Client: The target is a bacterial ADP-ribosylation/crystallin J1 protein, or possibly one domain of it: METITCYRPTGQKELDLVEASGFKKWPPRLPEQPIFYPVTNEQYAFELTQWNVTDFGKGYVTRFEVNKAFMARYPLKTVGAKGHTEWWIPAEDLDELNENIVGKIEVIGYVE

The starting binder is an antibody Fv, with heavy and light chains each numbered sequentially: VH: EVTLKESGPALVKPTQTLTLTCTFSGFSLSTYGVQVGWIRQPPGKALEWLANIHGNDQKYYNPSLKNRLTISKDTSKNQVVLTMTNMDPVDTATYYCARIDQRIISVWGQGTMVTVSS VL: DIQMTQSPSSLSASVGDRVTITCLASEDIDDYLAWYQQKPGKAPKLLIYAGSLLYSGVPSRFSGSGSGTDYTLTISSLQPEDFATYYCQQQYSDSWTFGGGTKVEIK

Here is the predicted structure of the unmutated complex.
């Protein structure tokens, strides 16, 4: 089975829910956050984490593998600079994305 | 429930400085990935984006207005403040504050009308 | 700045009509486009984001389509509550811009 490596910057609250799932699932989206945004590379994930961290909080960078055939349904979007690429996964597809995660969601770093 | 409410003067004289406060509830700027921004709408005209502020104090301004705008926050009070200098009658508009989630303007305040006149 | 040219500026239609509103960006905005509905005296309300994705709670008669520079909002069967002004907005650049609006009126 072929996989593609995905990265996601996240906060403590979302990470706590990921941990509660055994590092297997991303939690459902809030109504005001209708898109789940995995990104294609570690450097972009760290840059986004740096941009999004509040004055007193931590941000985390995660890495996870997804079945390549599933991810092929979603075109890549470029956000500003070259190498700033991400997928736009609608909230209603997140349960299916979770079923296509291979292995566990890993925390690979943090920004404070 | 996420709500935002604008407050400030209804009438400002030309050359004066406008100060508007956005008070919001149901979220905090310490929420990861959230911004608060300001958009205005002159009567009968299109919407115009003014400025955003992030919880980490990063700020973004409309380039055509950047020399007149200052945005600031008080996270503990759930407030964002916009200051606009040297007001002119063309700045007469309804001013909205809004919650922004990764470039999506997800929730708008009800707006406050500001008239600039002698 | 990316200019958003919205057409028509106004239209008249009857309940049950199919309504189409277009938005043309001055450069490719890669589906970073939202549509808003605004009724008189009210704040705008998000309908469509990412060019074609329906925001939570928005009726399915609303749809967004297009790509690149050309985008369309469609109302498949106009209802009495849909008479309003509609705006597109690009979110591609760091300087967000809106279309000029389309007023949809009762015929």
């Amino acid at each position: 089975m072929e996989t593609i490596t995905c990265y996601r910057p996240t906060g403590q609250k979302e990470l706590d829910l990921v941990e509660a799932s055994g590092f297997k699932k991303w939690p459902p989206r809030l109504p005001e956050q209708p898109i789940f945004y995995p990104v294609t590379n570690e450097q972009y994930a760290f840059e986004l984490t740096q941009w999004n961290v509040t004055d007193f909080g931590k941000g985390y960078v995660t890495r996870f593998e997804v079945n390549k055939a599933f991810m092929a349904r979603y075109p890549l979007k470029t956000v500003g600079a070259k190498g700033h690429t991400e997928w736009w996964i609608p909230a209603e597809d997140l349960d299916e994305l979770n079923e296509n995660i291979v292995g566990k969601i890993e925390v690979i770093g943090y920004v404070e | 429930e996420v709500t935002l409410k604008e407050s400030g003067p209804a009438l400002v004289k030309p050359t004066q400085t406008l100060t508007l406060t956005c008070t919001f509830s149901g979220f905090s700027l310490s929420t990861y990935g959230v911004q608060v921004g300001w958009i205005r709408q002159p009567p009968g005209k299109a919407l115009e984006w003014l400025a955003n502020i992030h919880g980490n104090d990063q700020k973004y301004y409309n380039p055509s207005l950047k020399n007149r705008l200052t945005i600031s926050k008080d996270t503990s009070k759930n407030q964002v403040v916009l200051t606009m200098t040297n007001m002119d009658p063309v700045d007469t508009a309804t001013y909205y504050c809004a919650r922004i989630d990764q470039r999506i303007i997800s929730v708008w305040g009800q707006g406050t009308m500001v008239t600039v006149s002698s | 700045d990316i200019q958003m040219t919205q057409s028509p500026s106004s239209l008249s239609a009857s309940v049950g009509d199919r309504v189409t509103i277009t938005c043309l960006a001055s450069e490719d905005i890669d589906d970073y486009l939202a549509w808003y509905q605004q009724k008189p005296g009210k704040a705008p309300k998000l309908l469509i984001y990412a060019g074609s994705l329906l925001y939570s709670g928005v009726p399915s008669r609303f749809s967004g389509s297009g790509s690149g520079t050309d985008y369309t909002l469609t109302i498949s069967s106009l209802q009495p509550e849909d008479f309003a002004t509609y705006y597109c907005q690009q979110q591609y650049s760091d300087s967000w811009t809106f279309g000029g609006g389309t007023k949809v009126e009762i015929k």

What is the site like?

Consultant: On the target, it combines aromatic and aliphatic side chains, including Ile35, Tyr37, Trp51, Val79 and Trp88, with charged ones such as Glu32, Lys77, Glu86 and Glu92. The starting antibody has no reliable pose against it. Every structure and every effect on binding here is computed, not measured.

Client: How would binding shift if the binder took on heavy Gln58→Val?

Consultant: It would likely weaken, according to the prediction. A polar amide in CDR-H2 becomes a short, branched hydrophobe, but neither version is placed well enough for contacts to explain the loss. The starting design remains the incumbent.

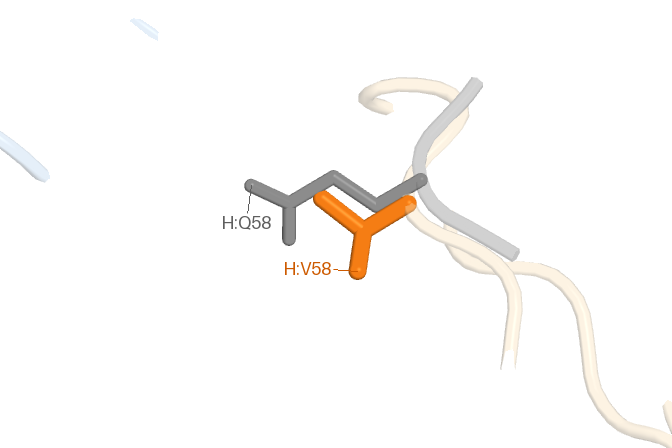
Heavy Gln58→Val, with the old binder overlaid on the new pose; close-ups show the old side chain gray, the new one orange and target residues blue, though none is near enough here. Only one of the repeated predictions is pictured each time, with dashes for its possible hydrogen bonds; the text counts only contacts that most of the models share.

Client: Does light Tyr32→Phe reduce affinity for the target?

Consultant: No, predicted affinity seems steady. This CDR-L1 residue keeps its ring and loses its hydroxyl, and the pose remains uncertain. The mutation is not kept.

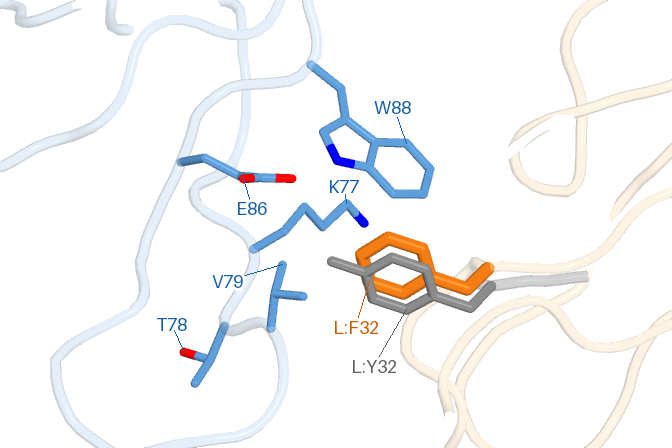
Light Tyr32→Phe beside target Lys77, Val79 and Trp88.

Client: What's the verdict on heavy Gly33→Leu?

Consultant: Unfavourable, with weaker predicted binding, so glycine stays. Leucine adds bulk and restricts the CDR-H1 backbone, though without a dependable pose either explanation is a guess.

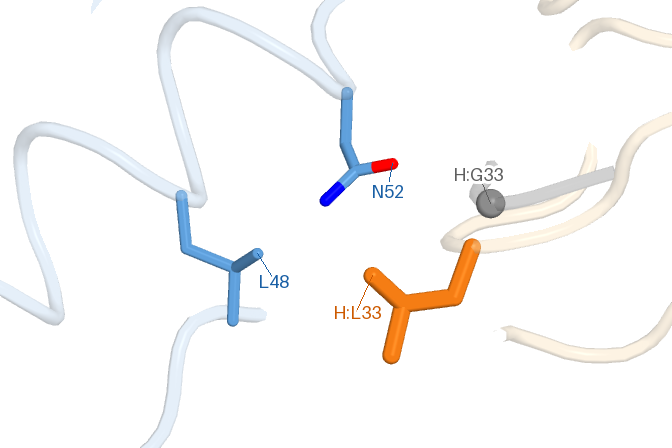
Heavy Gly33→Leu near target Leu48 and Asn52.

Client: True or false: compared with the incumbent, heavy Tyr32→Phe/heavy Gln35→Tyr/heavy Gly55→Glu/light Tyr32→Arg changes binding very little.

Consultant: False; modelled binding deteriorates. The variant alters aromatics in CDR-H1 and adds charges to CDR-H2 and CDR-L1, still without a settled pose. No single mutation can be blamed, and all are dropped.

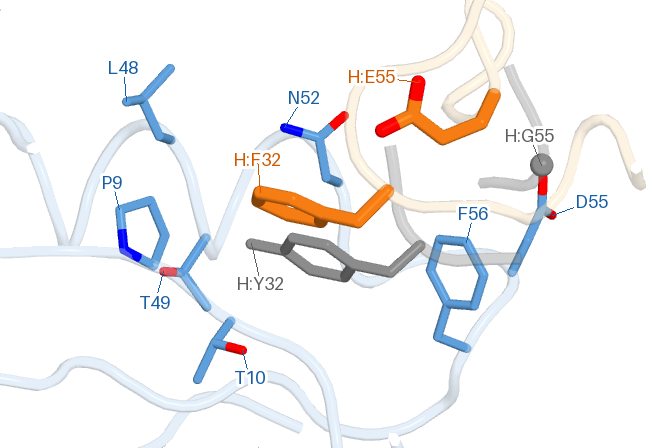
Heavy Tyr32→Phe/Gly55→Glu with target Pro9, Thr49, Asn52 and Phe56.

Client: How would binding shift with heavy His54→Arg/heavy Gln102→Arg/light Tyr32→Phe/light Leu53→Arg?

Consultant: It is predicted to strengthen, and a credible pose emerges. Heavy Arg54 in CDR-H2 lies against target Trp51. Heavy Arg102 in CDR-H3 rests on target Tyr37 and forms a salt bridge with target Glu86. Light Phe32 nestles against target Val79 and Trp88, while light Arg53 in CDR-L2 meets target Pro90 and pairs with target Glu92.

Arginine plausibly suits this surface because its flat, positive end can engage both rings and carboxylates. Still, the credit belongs to the set: the phenylalanine alone makes no clear difference, and the others arrive together. This variant becomes the incumbent.

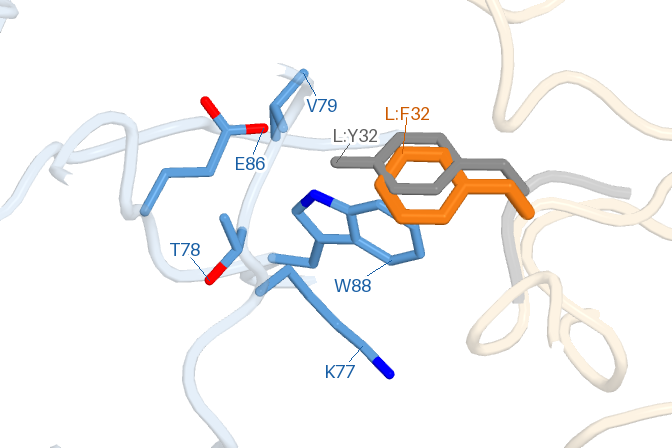
Light Tyr32→Phe with target Val79, Glu86 and Trp88.

Client: Does heavy Asp101→Phe reduce affinity?

Consultant: Yes, computed affinity drops sharply. The CDR-H3 aspartate sits against target Gln33, and with phenylalanine the antibody can no longer be placed reliably. A large ring may not fit, or the loop may need the small charged residue to hold its shape. Aspartate stays.

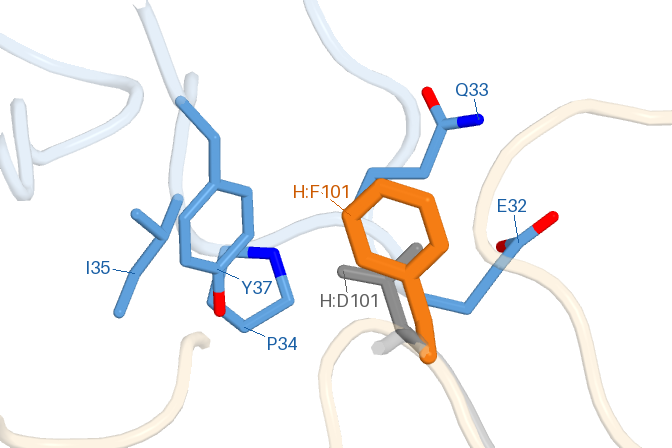
Heavy Asp101→Phe, overlaid on the earlier pose, near target Glu32, Gln33 and Pro34.

Client: What's the verdict on heavy Gly55→Phe?

Consultant: Very unfavourable, with much weaker predicted binding. This CDR-H2 glycine only grazes target Val53 and Thr54, yet the variant has no convincing pose. Slight contact need not mean spare room: the loop may pass too close for a ring, or need glycine's backbone freedom. The incumbent stands.

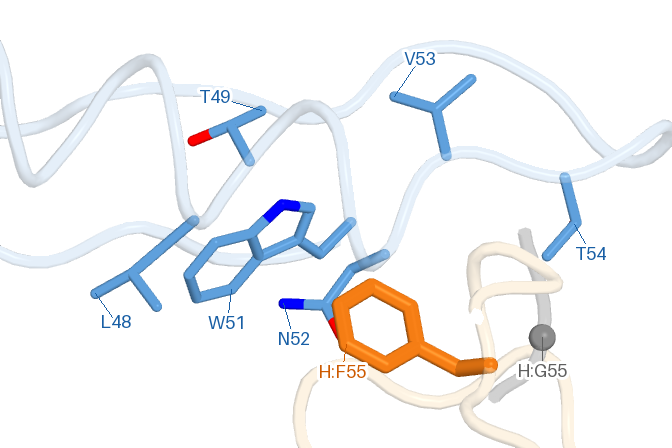
Heavy Gly55→Phe, overlaid on the earlier pose, near target Asn52, Val53 and Thr54.

Client: True or false: heavy Ser106→Val changes the incumbent's binding very little.

Consultant: False; predicted binding improves greatly. Both side chains at this CDR-H3 position touch target Glu32, but contacts shift elsewhere. Heavy Tyr32 gains target Thr49 and heavy Asp101 gains target Glu32, while heavy Arg99 leaves target Glu32 and heavy Ile104 leaves target Pro34. Valine may cover the glutamate's carbon stem better or steady the loop, although these small changes hardly explain so large a gain. It is carried forward.

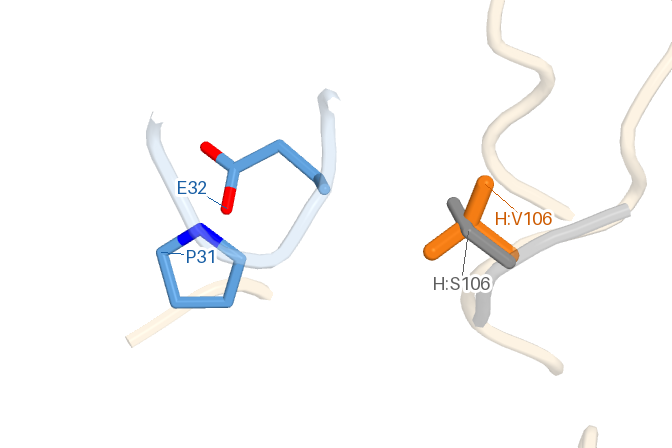
Heavy Ser106→Val beside target Pro31 and Glu32.

Client: How would binding shift if the binder took on heavy Gln58→Leu?

Consultant: It is expected to strengthen. Glutamine merely brushes target Trp51, whereas leucine settles against it, presumably giving the indole a better nonpolar partner. Hydrophobicity alone may not suffice, given the loss with valine here. Valine is shorter, but it also appears in the starting background, so the comparison is imperfect. Leucine joins the incumbent.

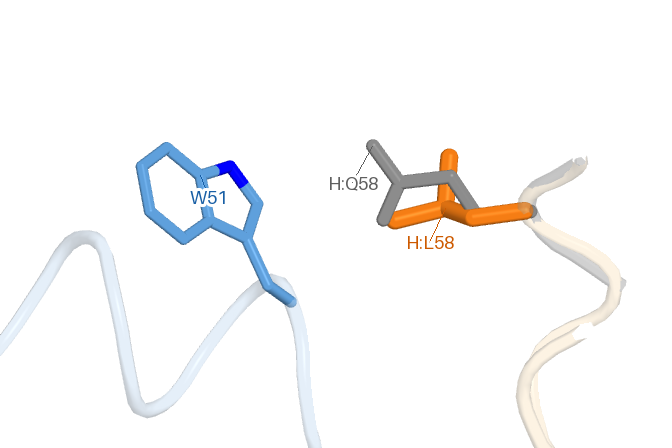
Heavy Gln58→Leu beside target Trp51.

Client: Does heavy Arg102→Lys reduce affinity?

Consultant: Yes, modelled affinity seems to decrease. Lysine keeps both the contact with target Tyr37 and the salt bridge to target Glu86, so the contacts alone don't explain it. Arginine's broad guanidinium may serve the ring and the acid together better than a compact amine does. Arginine is retained.

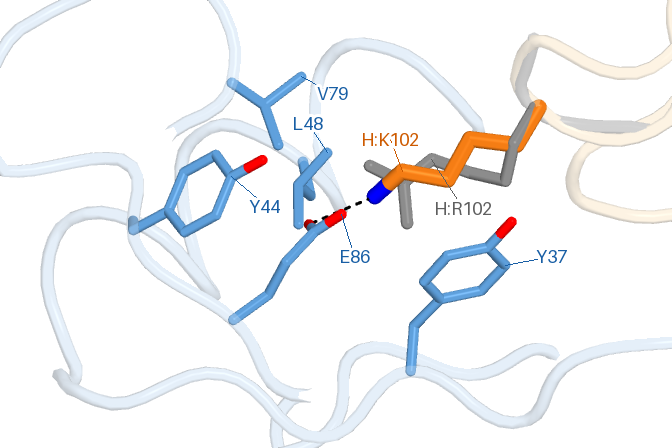
Heavy Arg102→Lys with target Tyr37, Tyr44 and Glu86.

Client: What's the verdict on heavy Asp101→Ile?

Consultant: Strongly unfavourable in the prediction. Aspartate now touches target Glu32 and Gln33, and isoleucine leaves the pose unresolved. Since aromatic and aliphatic replacements both do badly, I infer a need for something small, polar or charged, even beside a target acid. The mutation is discarded.

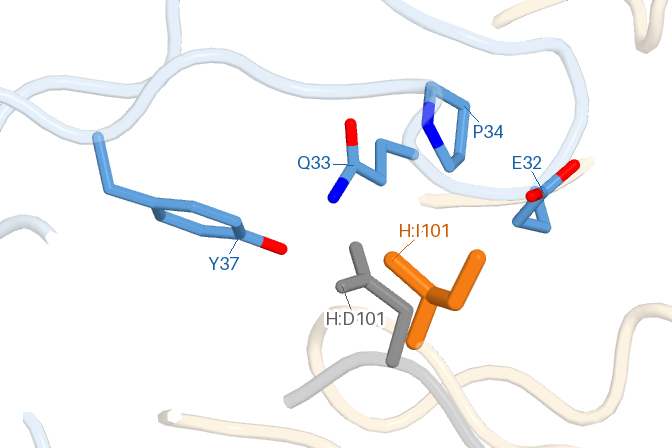
Heavy Asp101→Ile, overlaid on the earlier pose, near target Glu32, Gln33 and Tyr37.

Client: True or false: heavy Arg102→Gly changes the incumbent's binding very little.

Consultant: False; computed binding deteriorates severely, and the pose becomes unreliable. Glycine has no side chain to reach target Tyr37 or Glu86, and may also loosen CDR-H3. Alongside the milder loss with lysine, this suggests that length and positive charge do much of the work, with arginine's shape adding more. The incumbent holds.

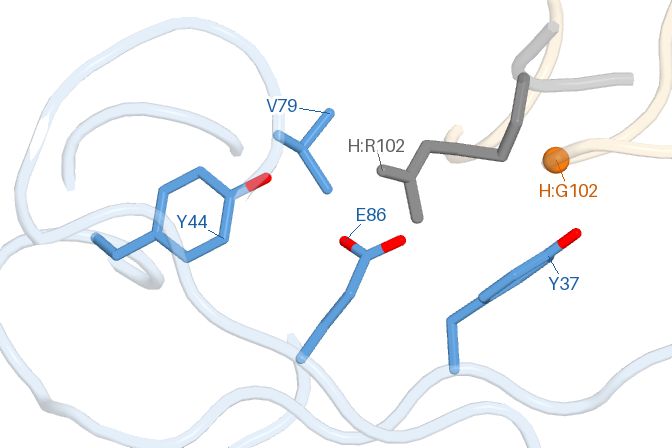
Heavy Arg102→Gly with target Tyr37, Val79 and Glu86.

Client: How would binding shift with heavy Tyr32→Lys?

Consultant: It is predicted to weaken greatly. This CDR-H1 tyrosine is tucked among target Pro9, Thr10, Gly11, Thr49, Asn52, Val53 and Gly59, and hydrogen-bonds to the backbone of that Thr10. With lysine, no trustworthy pose remains. A flexible, charged chain is probably a poor substitute for a flat ring in this pocket, and tyrosine stays.

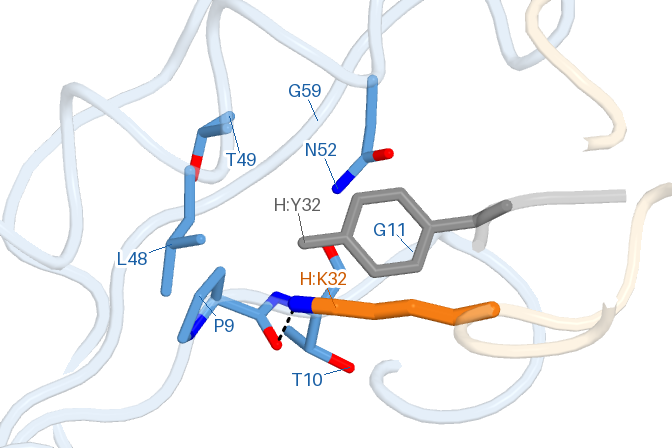
Heavy Tyr32→Lys among target Pro9, Thr10, Thr49 and Asn52.

Client: Does heavy Tyr32→Ser reduce affinity?

Consultant: Yes, predicted affinity falls steeply. Serine hydrogen-bonds to target Asn52 but gives up the ring's packing and the bond to target Thr10. Other hydrogen bonds go too: heavy Ser30 to target Thr54, heavy Gly33 to target Asn52, and heavy Asn56 to target Gln50. New contacts from heavy Arg99 to target Glu32 and heavy Asp101 to target Pro34 do not compensate. The ring appears to fill the pocket and position the surrounding loops, so a hydroxyl alone is not enough. Serine is not adopted.

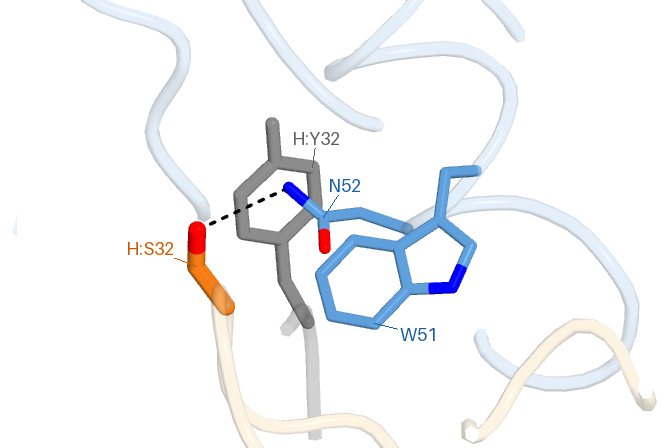
Heavy Tyr32→Ser, with the old binder overlaid on the new pose, near target Trp51 and Asn52.

Client: What's the verdict on heavy Arg54→Gln/Leu58→Gln/Arg102→Gly/Val106→Thr?

Consultant: Unfavourable, with far weaker modelled binding and no dependable pose. The glutamines replace both partners of target Trp51, including an arginine that by now also hydrogen-bonds to target Asn52. Glycine removes the partner of target Tyr37 and Glu86, and threonine adds polarity beside target Glu32. The glycine mutation is very damaging by itself, so the cost of the others is unknown. None is kept.

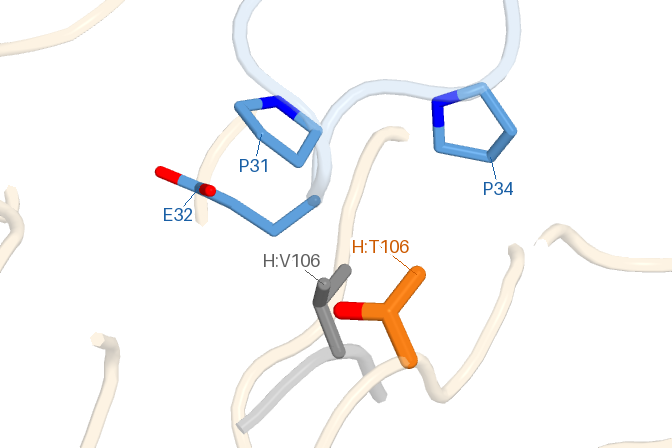
Heavy Val106→Thr near target Pro31, Glu32 and Pro34.

Client: True or false: light Arg53→Met changes the incumbent's binding very little.

Consultant: True, as far as the prediction goes. In the incumbent, this arginine touches target Pro90 but no longer shows the salt bridge to target Glu92. Methionine keeps the proline contact and adds target Ile35, while the backbone of light Asp30 loses a hydrogen bond to target Lys77. The charge therefore looks dispensable, but with no clear gain, arginine stays.

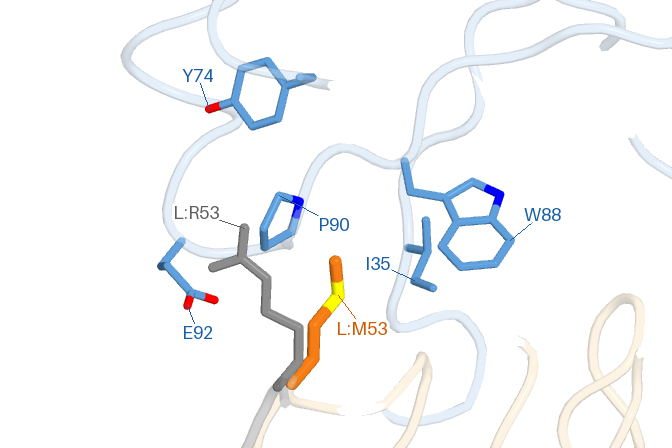
Light Arg53→Met with target Ile35, Pro90 and Glu92.

Client: Which design comes out best overall?

Consultant: The one carrying heavy His54→Arg/Gln58→Leu/Gln102→Arg/Ser106→Val and light Tyr32→Phe/Leu53→Arg. It is predicted to bind far better than the start, with moderate confidence in its interface. Its sequence is: VH: EVTLKESGPALVKPTQTLTLTCTFSGFSLSTYGVQVGWIRQPPGKALEWLANIRGNDLKYYNPSLKNRLTISKDTSKNQVVLTMTNMDPVDTATYYCARIDRRIIVVWGQGTMVTVSS VL: DIQMTQSPSSLSASVGDRVTITCLASEDIDDFLAWYQQKPGKAPKLLIYAGSRLYSGVPSRFSGSGSGTDYTLTISSLQPEDFATYYCQQQYSDSWTFGGGTKVEIK

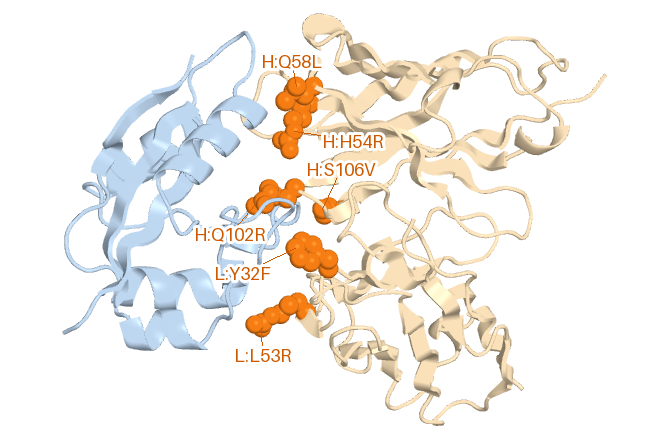
The final complex, with the target pale blue, the binder pale orange and side chains that differ from the start as orange spheres.

Client: So what does this target want from a binder?

Consultant: On the heavy chain, the predictions favour tyrosine at 32 for the pocket around target Thr10, arginine at 102 for target Tyr37 and Glu86, valine at 106 against target Glu32, and leucine at 58 against target Trp51. Heavy Arg54 shares that tryptophan, heavy Asn56 hydrogen-bonds to the nearby target backbone, light Phe32 covers target Val79 and Trp88, and light Asp30 and Asp31 pair with target Lys77, though their individual worth is less certain. Light 53 accepts either arginine or methionine against target Pro90.

The predictions argue against bulky replacements for heavy Gly33 and Gly55, hydrophobes in place of heavy Asp101, shortening heavy Arg102, and removing the ring of heavy Tyr32.